The starting design was a 74-residue minibinder that lay against a TusA family sulfurtransferase from Pseudomonadota, mainly through its first and third helices. All structures and outcomes here were computed, not measured.

Target sequence: MEQHDPPGQVLDCSGSVCPEPVLQTRRAVAGMSPGDILEVWATDPLAELDLAVYCEHAGHELLLAETVDGTVHVRIRVSPGRQPGAG

Starting design: DDDDEIEEALLERLFYTLAFLWYIDNNGDTDGDDDDDEREEIIERAPQSPEFREFFEEKRPKLRELIRRRLAAQ

Modelled complex:
């Protein structure tokens, strides 16, 4: 049985190129609460790496990244606010 | 040796990913109004900022770790 965490939001960035998936993810997370799950879809194969960098930068947890039919699916758990101004 | 070149190319990509994040953290995100002009400014100015260069150097070891994990997963 495949585990499907119910995301608080799904963000479709198919067809977008760097840095758009990261910027849209940051905007989506701003409207979410700690503990919420965001799922991001992207067709840029390097978007997973960019999103991992975003999660490390912002203090969120990257839960899963997989590619399904040419689309990268990334799940992010929103964490309590980390101060981004330190960087 | 070839792995080093791939890592450096990916690190260069992540340099600009961090530049966008750093810039937005310091200047705020616009709702897409002057996105093309803003992105050009980020590409040209953030790398020359001593503050950004220091920020990037602090993050560089973690970025390499992320890159290596991705390459190992392929």
């Amino acid at each position: 049985m495949e585990q499907h965490d119910p995301p608080g939001q799904v963000l479709d960035c198919s067809g977008s190129v760097c840095p758009e998936p990261v910027l849209q993810t940051r905007r989506a997370v701003a409207g979410m609460s700690p503990g919420d799950i965001l799922e991001v879809w992207a067709t840029d194969p390097l978007a997973e790496l960019d999103l991992a960098v975003y999660c490390e930068h912002a203090g969120h947890e990257l839960l899963l990244a997989e590619t399904v039919d040419g689309t990268v699916h990334v799940r992010i758990r929103v964490s309590p606010g980390r101060q981004p101004g330190a960087g | 040796d070839d792995d080093d070149e791939i890592e450096e190319a990916l690190l260069e990509r992540l340099f600009y990913t961090l530049a966008f994040l750093w810039y937005i953290d310091n200047n705020g995100d616009t709702d897409g109004d002057d996105d093309d002009d803003e992105r050009e400014e980020i590409i040209e100015r953030a790398p020359q900022s001593p503050e950004f260069r220091e920020f990037f150097e602090e993050k560089r070891p973690k970025l390499r770790e992320l890159i290596r994990r991705r390459l190992a997963a392929q």

The binder's first helix ran from the target's Leu46 and Leu49, past Asp50 and Val53, to Arg26 and His57, with nonpolar contacts flanked by salt bridges. Its third helix lay alongside, also covering target Leu49 and Val53. Each candidate was built from the best design so far, called the parent, and compared with it.

Candidate 1 combined Leu18→Lys, Asp29→Asn and Ile67→Lys. Leu18 had grazed target Val53 and His57, Asp29 had formed a salt bridge with target Arg27, and Ile67 had rested on target Leu49. The result was predicted to be a much looser binder than the parent. No reliable pose emerged, but placing two lysines beside nonpolar target residues may have been costly.

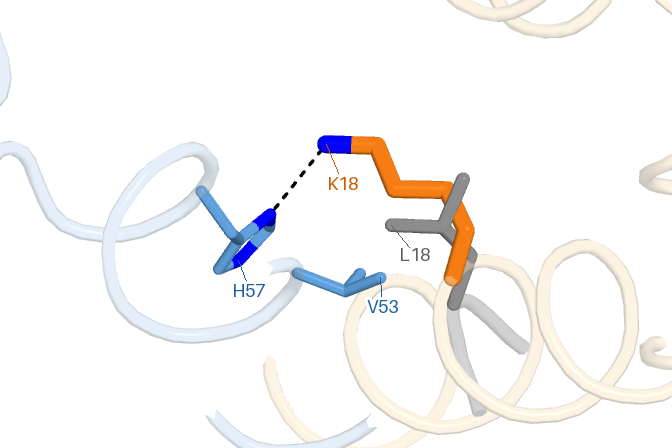
Leu18→Lys near target Val53 and His57, with the old side chain gray, the new one orange and target residues blue. In every panel, a dashed line is a polar contact in that particular model; the text counts only contacts that most of the models share.

Candidate 2 carried Leu14→Pro and Leu63→Ala. Both leucines had touched target Val53, and Leu14 also met Leu49. Modelled binding seemed about unchanged. Pro14 kept both contacts, although proline usually strains a helix, while Ala63 had no steady partner. Binder Thr17 gained contacts with target Val22 and Val53, perhaps offsetting losses elsewhere.

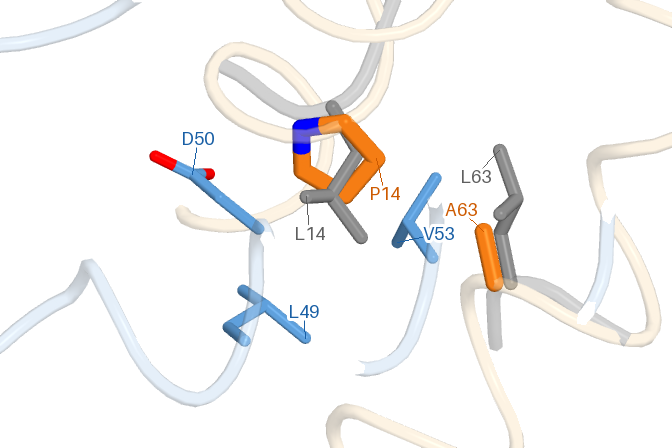
Leu14→Pro and Leu63→Ala near target Leu49, Asp50 and Val53.

Candidate 3 made the replacements Leu21→Ile, Asp25→Ala and Leu63→Lys. Leu21 had sat against target Val22, Tyr54 and His57, and Leu63 against Val53. Asp25 had paired with target Arg26, hydrogen-bonded to His57 and touched Pro84. Relative to the parent, predicted affinity dropped sharply. The complex could not be placed with confidence. Alanine cannot make either of the aspartate's polar bonds, which was one plausible cause among three.

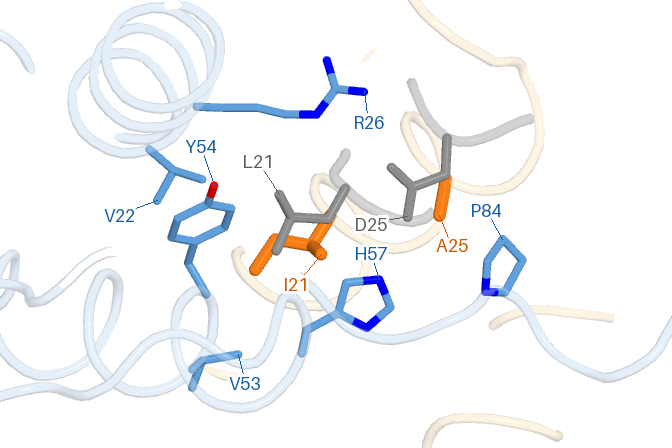
Leu21→Ile and Asp25→Ala near target Val22, Arg26, Tyr54 and His57.

Candidate 4 brought together Leu10→Gly, Leu14→Ile and Phe20→Lys. Leu10 had covered target Leu46 and Leu49, Leu14 had met Leu49 and Val53, and Phe20 had lain on Pro19. The model expected binding to fall. Gly10 only brushed target Leu46, Ile14 lost Val53, and Lys20 turned to Leu23. Binder Arg13 and Arg39 also lost salt bridges to target Asp50 and Glu20. Thinner nonpolar cover and fewer charge pairs probably both mattered.

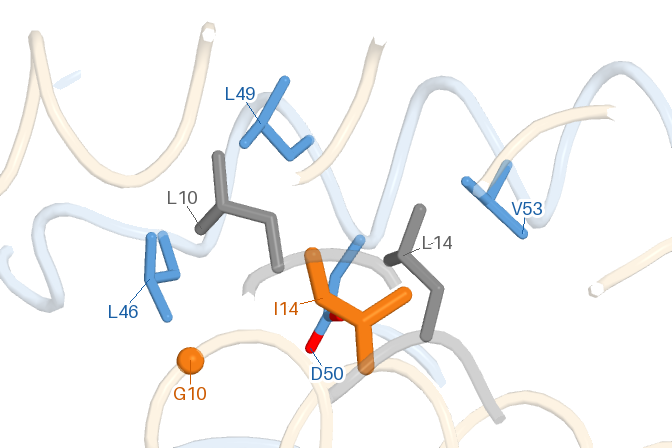
Leu14→Ile and Leu10→Gly near target Leu46, Leu49 and Val53.

Candidate 5 carried Leu10→Tyr, Leu18→Phe and Trp22→Phe. Leu10 had touched target Leu46 and Leu49, Leu18 had skimmed Val53 and His57, and Trp22 had no steady partner. The binder was expected to bind far less tightly. Tyr10 kept its contacts, Phe18 pressed on target Val53 and His57, and Phe22 stayed off the target. Binder Phe55 lost target His57. The contacts explained little of so large a drop, though the new rings may have crowded the interface.

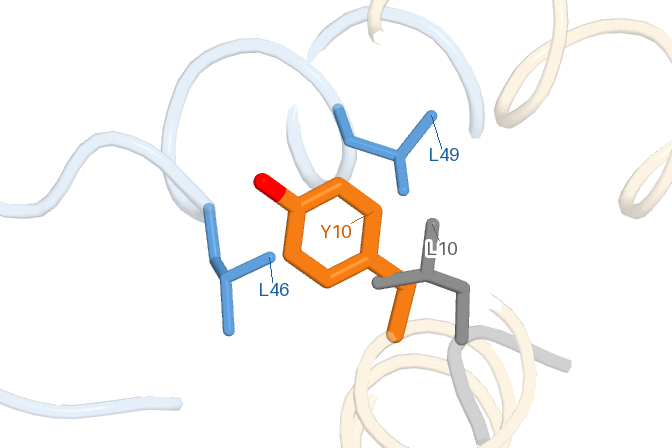
Leu10→Tyr near target Leu46 and Leu49.

Candidate 6 paired Leu18→His with Arg70→Phe. Leu18 had lightly touched target Val53 and His57. Arg70 had hydrogen-bonded to the backbone of target Pro45, formed a salt bridge with Glu48 and leaned on Leu49. This was predicted to be a far weaker binder than the parent. His18 sat against target Val53 and His57, and Phe70 against Leu46, Glu48 and Leu49. The lost polar bonds of Arg70 could have been responsible, as could another ring at position 18.

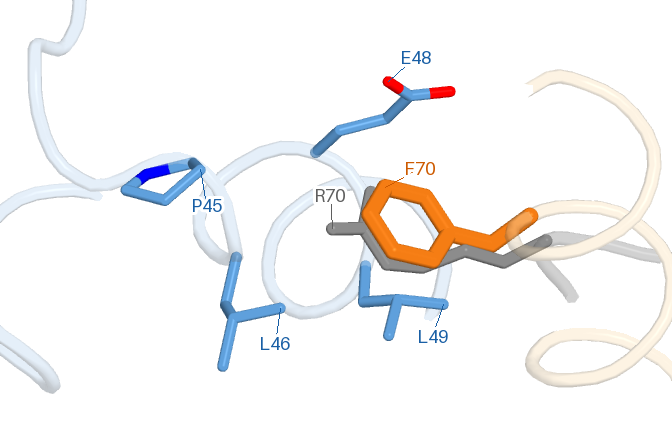
Arg70→Phe near target Pro45, Leu46, Glu48 and Leu49.

Candidate 7 combined Leu21→Thr, Ile24→Glu and Lys62→Asn. Leu21 had bridged target Val22, Tyr54 and His57, while Ile24 had touched Arg26 and Lys62 had touched Glu56. The replacements seemed to hurt modelled binding badly. Glu24 gained salt bridges to target Arg26 and Arg27, and Asn62 hydrogen-bonded to Glu56, but Thr21 reached only Tyr54. Exposed polar bonds compete with water and may not have repaid the lost leucine packing.

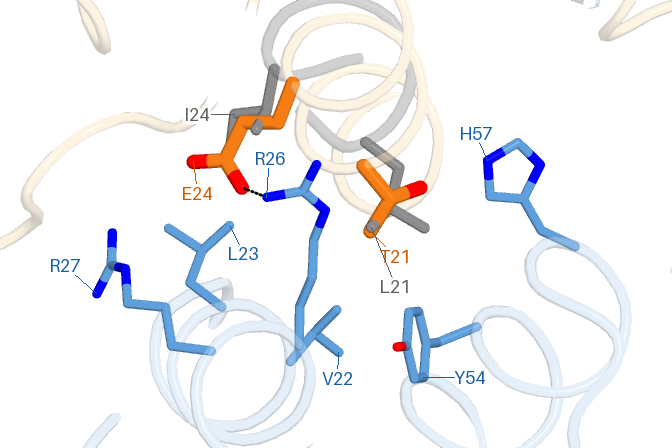
Leu21→Thr and Ile24→Glu near target Val22, Arg26, Arg27, Tyr54 and His57.

Candidate 8 carried Arg13→Lys and Asp25→Leu. Arg13 had formed salt bridges with target Asp44 and Asp50 while touching Cys18 and Leu46, and Asp25 had bonded to Arg26 and His57. Predicted affinity fell far below the parent's. No dependable pose was found. Lysine keeps the charge but lacks arginine's broad hydrogen-bonding head, and leucine offers no polar group, so either replacement may have loosened an anchor.

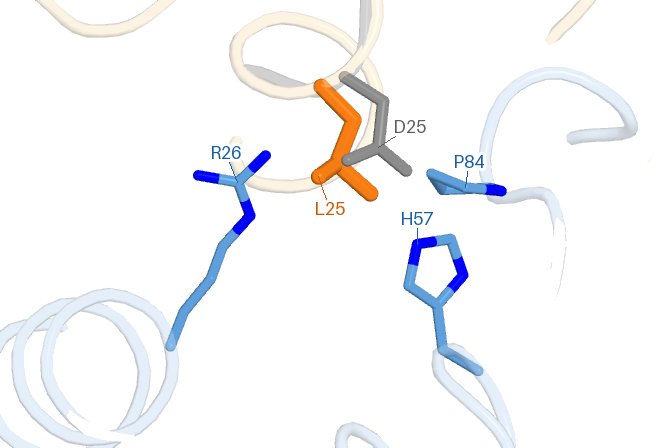
Asp25→Leu, laid onto the parent's pose, near target Arg26, His57 and Pro84.

Candidate 9 made the replacements Leu14→Ile, Phe55→Ile and Leu66→Asp. Leu14 had met target Leu49 and Val53, Phe55 had touched His57, and Leu66 had covered Ala52 and Val53. The model expected binding to fall steeply. Ile14 kept both partners and Ile55 had no steady one. Asp66 put a negative charge near target Glu56, and that repulsion, in place of nonpolar packing, was a likely contributor.

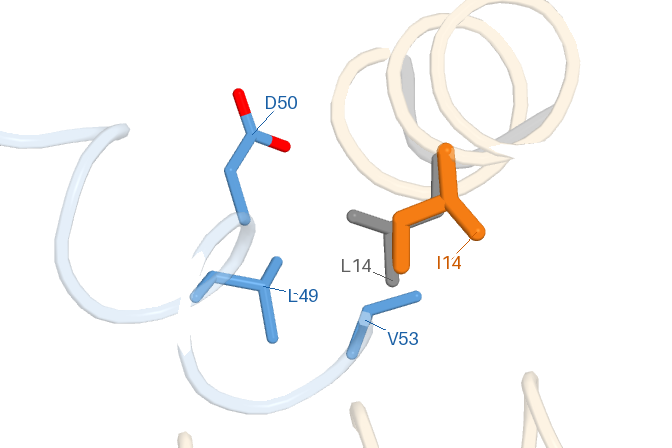
Leu14→Ile near target Leu49, Asp50 and Val53.

Candidate 10 combined Leu14→Ala, Thr17→Ile and Gly32→Val. Leu14 had rested on target Leu49 and Val53, Thr17 had hydrogen-bonded to Asp50, and Gly32 had no steady contact. The binder was expected to bind about as tightly as before. Ala14 hardly reached target Val53, but Ile17 lay against Asp50 and Val53, and Val32 found Leu23. The added packing may have balanced what was lost at position 14.

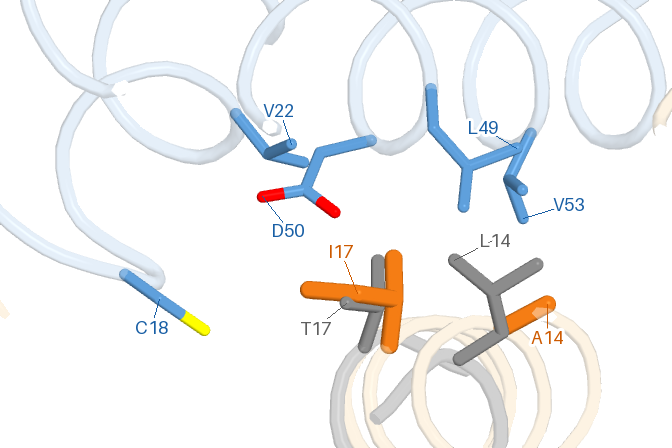
Thr17→Ile and Leu14→Ala near target Leu49, Asp50 and Val53.

Candidate 11 carried Phe20→Met, Asp25→Val and Phe55→Leu. Phe20 had touched target Pro19, Asp25 had bonded to Arg26 and His57, and Phe55 had also met His57. This was predicted to be a looser binder than the parent. Met20 shifted to target Leu23, while Val25 and Leu55 only grazed His57. Losing the aspartate's bonds again looked costly, although leaving target Pro19 may have contributed.

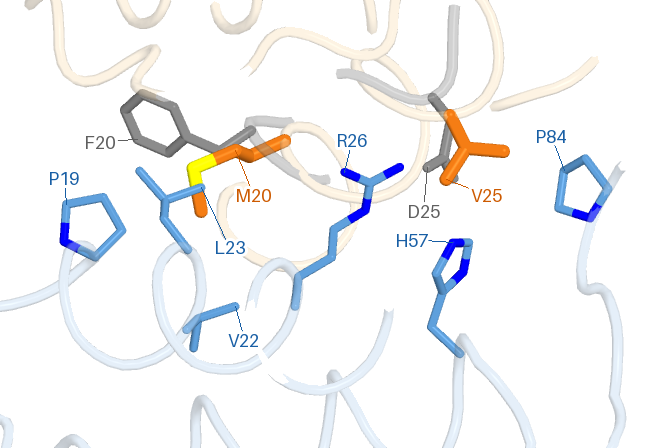
Asp25→Val and Phe20→Met near target Pro19, Leu23, Arg26 and His57.

Candidate 12 paired Asp29→Val with Phe55→Val. Asp29 had formed a salt bridge with target Arg27, and Phe55 had leaned on His57. The pair seemed roughly neutral for predicted binding. Neither valine made steady contact with the target, which suggested that both original interactions were dispensable.

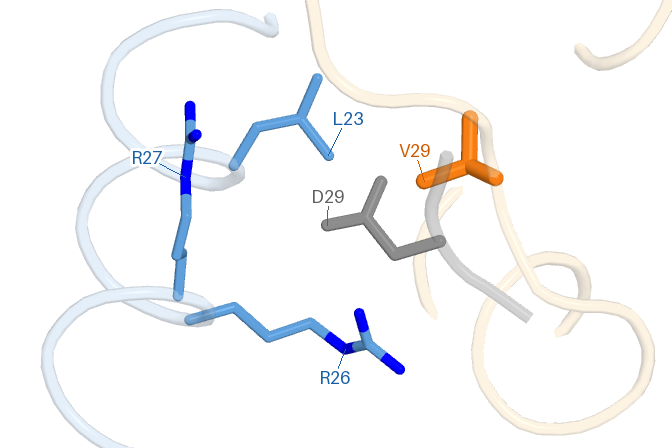
Asp29→Val near target Leu23, Arg26 and Arg27.

Candidate 13 carried Leu18→Phe and Leu66→Pro. Leu18 had brushed target Val53 and His57, and Leu66 had sat on Ala52 and Val53. Against the parent, computed affinity was greatly lowered. Phe18 touched target Val53, Pro66 barely reached Leu49, and binder Asp25 lost its salt bridge to target Arg26. Proline may have distorted the third helix, and a ring at position 18 remained suspect.

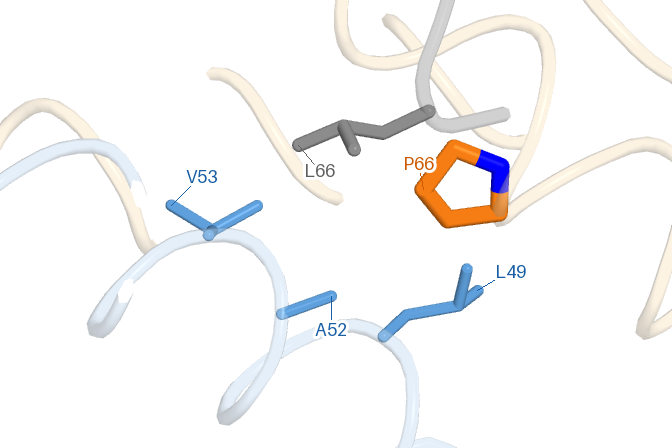
Leu66→Pro near target Leu49, Ala52 and Val53.

Candidate 14 combined Thr17→Ile, Ile24→Met and Gly32→Ala. Thr17 had hydrogen-bonded to target Asp50, Ile24 had touched Arg26, and Gly32 had no steady partner. The model expected binding to rise, and this candidate became the parent. Ile17 gave up the hydrogen bond but nestled among target Cys18, Pro19, Val22 and Asp50. Met24 reached target Leu23 as well as Arg26, while Ala32 stayed clear. Broader nonpolar packing was the likely benefit, though no single replacement could be credited.

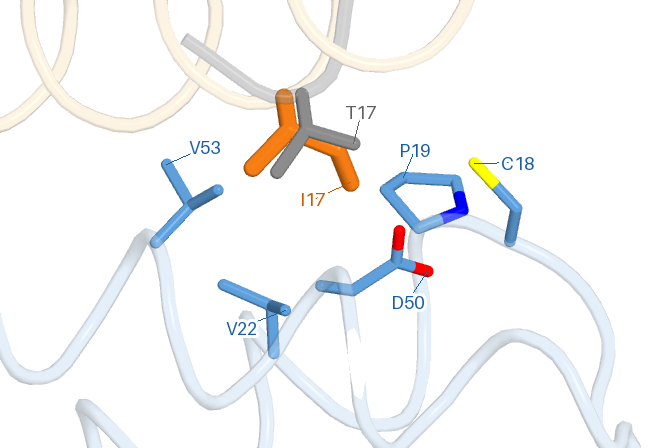
Thr17→Ile near target Cys18, Pro19, Val22 and Asp50.

Candidate 15 paired Asp1→Ser with Asp33→Gly. Asp1 had no steady target contact, and Asp33, in a loop, had lain against target Leu23. The binder was expected to bind more tightly, and both replacements passed into the new parent. Ser1 stayed off the target and Gly33 only skimmed Leu23, so no added contact explained the gain. Removing a charge beside a nonpolar residue, or freeing the loop, may have helped.

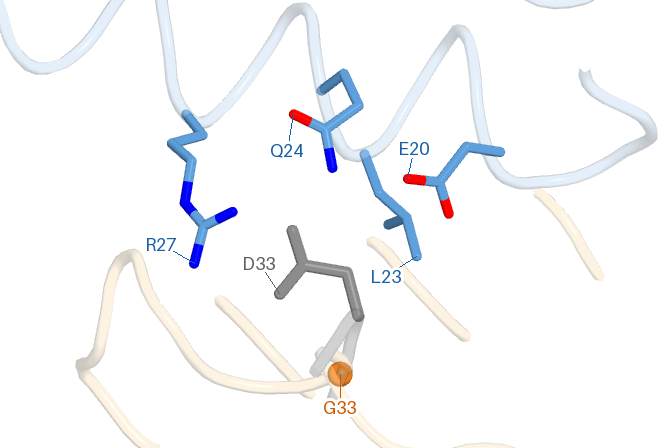
Asp33→Gly near target Glu20, Leu23 and Arg27.

Candidate 16 carried Ile6→Leu and Leu14→Val. Ile6 had made no steady contact, while Leu14 had touched target Leu49 and Val53. The result was a looser predicted binder than the parent. Leu6 remained off the target and Val14 kept both partners, but binder Met24 lost a backbone hydrogen bond to target Arg26. The cause was unclear, although branching close to the backbone, shared by valine and isoleucine, may have fitted poorly at position 14.

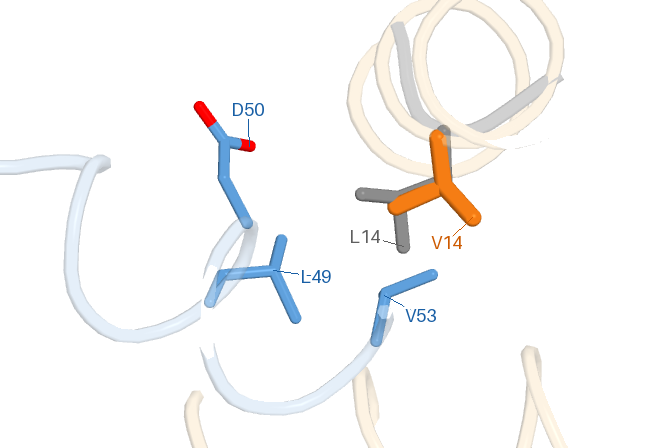
Leu14→Val near target Leu49, Asp50 and Val53.

Candidate 17 paired Arg39→Leu with Ile67→Val. Arg39 had formed a salt bridge with target Glu20, and Ile67 by then only grazed Leu49. Modelled binding seemed essentially unaffected, and the parent was retained. Leu39 settled on target Pro19 and Leu23, and Val67 on Leu49. This packing may have made up for the salt bridge and for contacts lost by binder Leu18 and Met24.

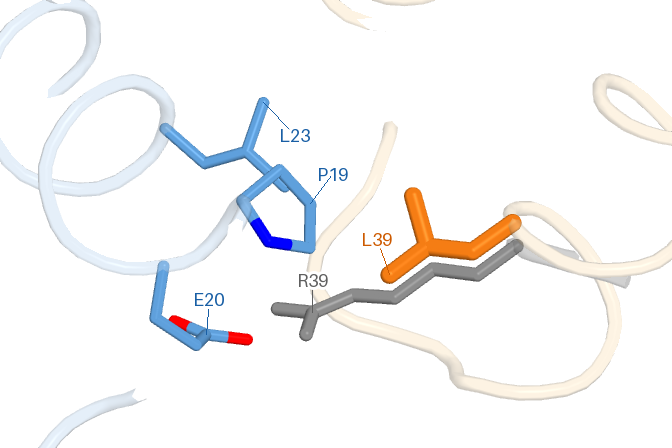
Arg39→Leu near target Pro19, Glu20 and Leu23.

The best design overall was candidate 15, carrying Asp1→Ser, Thr17→Ile, Ile24→Met, Gly32→Ala and Asp33→Gly. It had a confidently modelled interface and was predicted to bind far better than the starting design.

Final design: SDDDEIEEALLERLFYILAFLWYMDNNGDTDAGDDDDEREEIIERAPQSPEFREFFEEKRPKLRELIRRRLAAQ

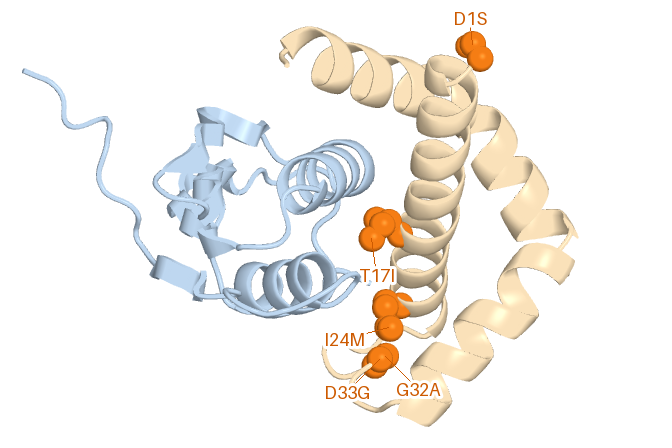
The final complex, with the target pale blue, the binder pale orange and side chains that differ from the start as orange spheres.

Because replacements always came in groups, the lessons for single positions were inferences. The predictions favored a nonpolar core of binder leucines: Leu10 on target Leu46 and Leu49, Leu18 and Leu21 near target His57, and Leu14 and Leu66 on target Val53. The best design extended that core with Ile17 against target Cys18, Pro19 and Val22, and kept Phe20 on Pro19 beside Met24 on Arg26. Around the core, the predictions favored keeping binder Arg13 for target Asp44 and Asp50, Asp25 for target Arg26 and His57, and Arg70 for the backbone of target Pro45.

Binder positions 29, 39 and 55 appeared more forgiving, and 63 and 67 accepted smaller nonpolar residues. The predictions argued against rings or charge at binder position 18, replacing Leu21 or Asp25, valine or isoleucine at 14, acid or proline at 66, and lysines facing the target's Leu49 and Val53.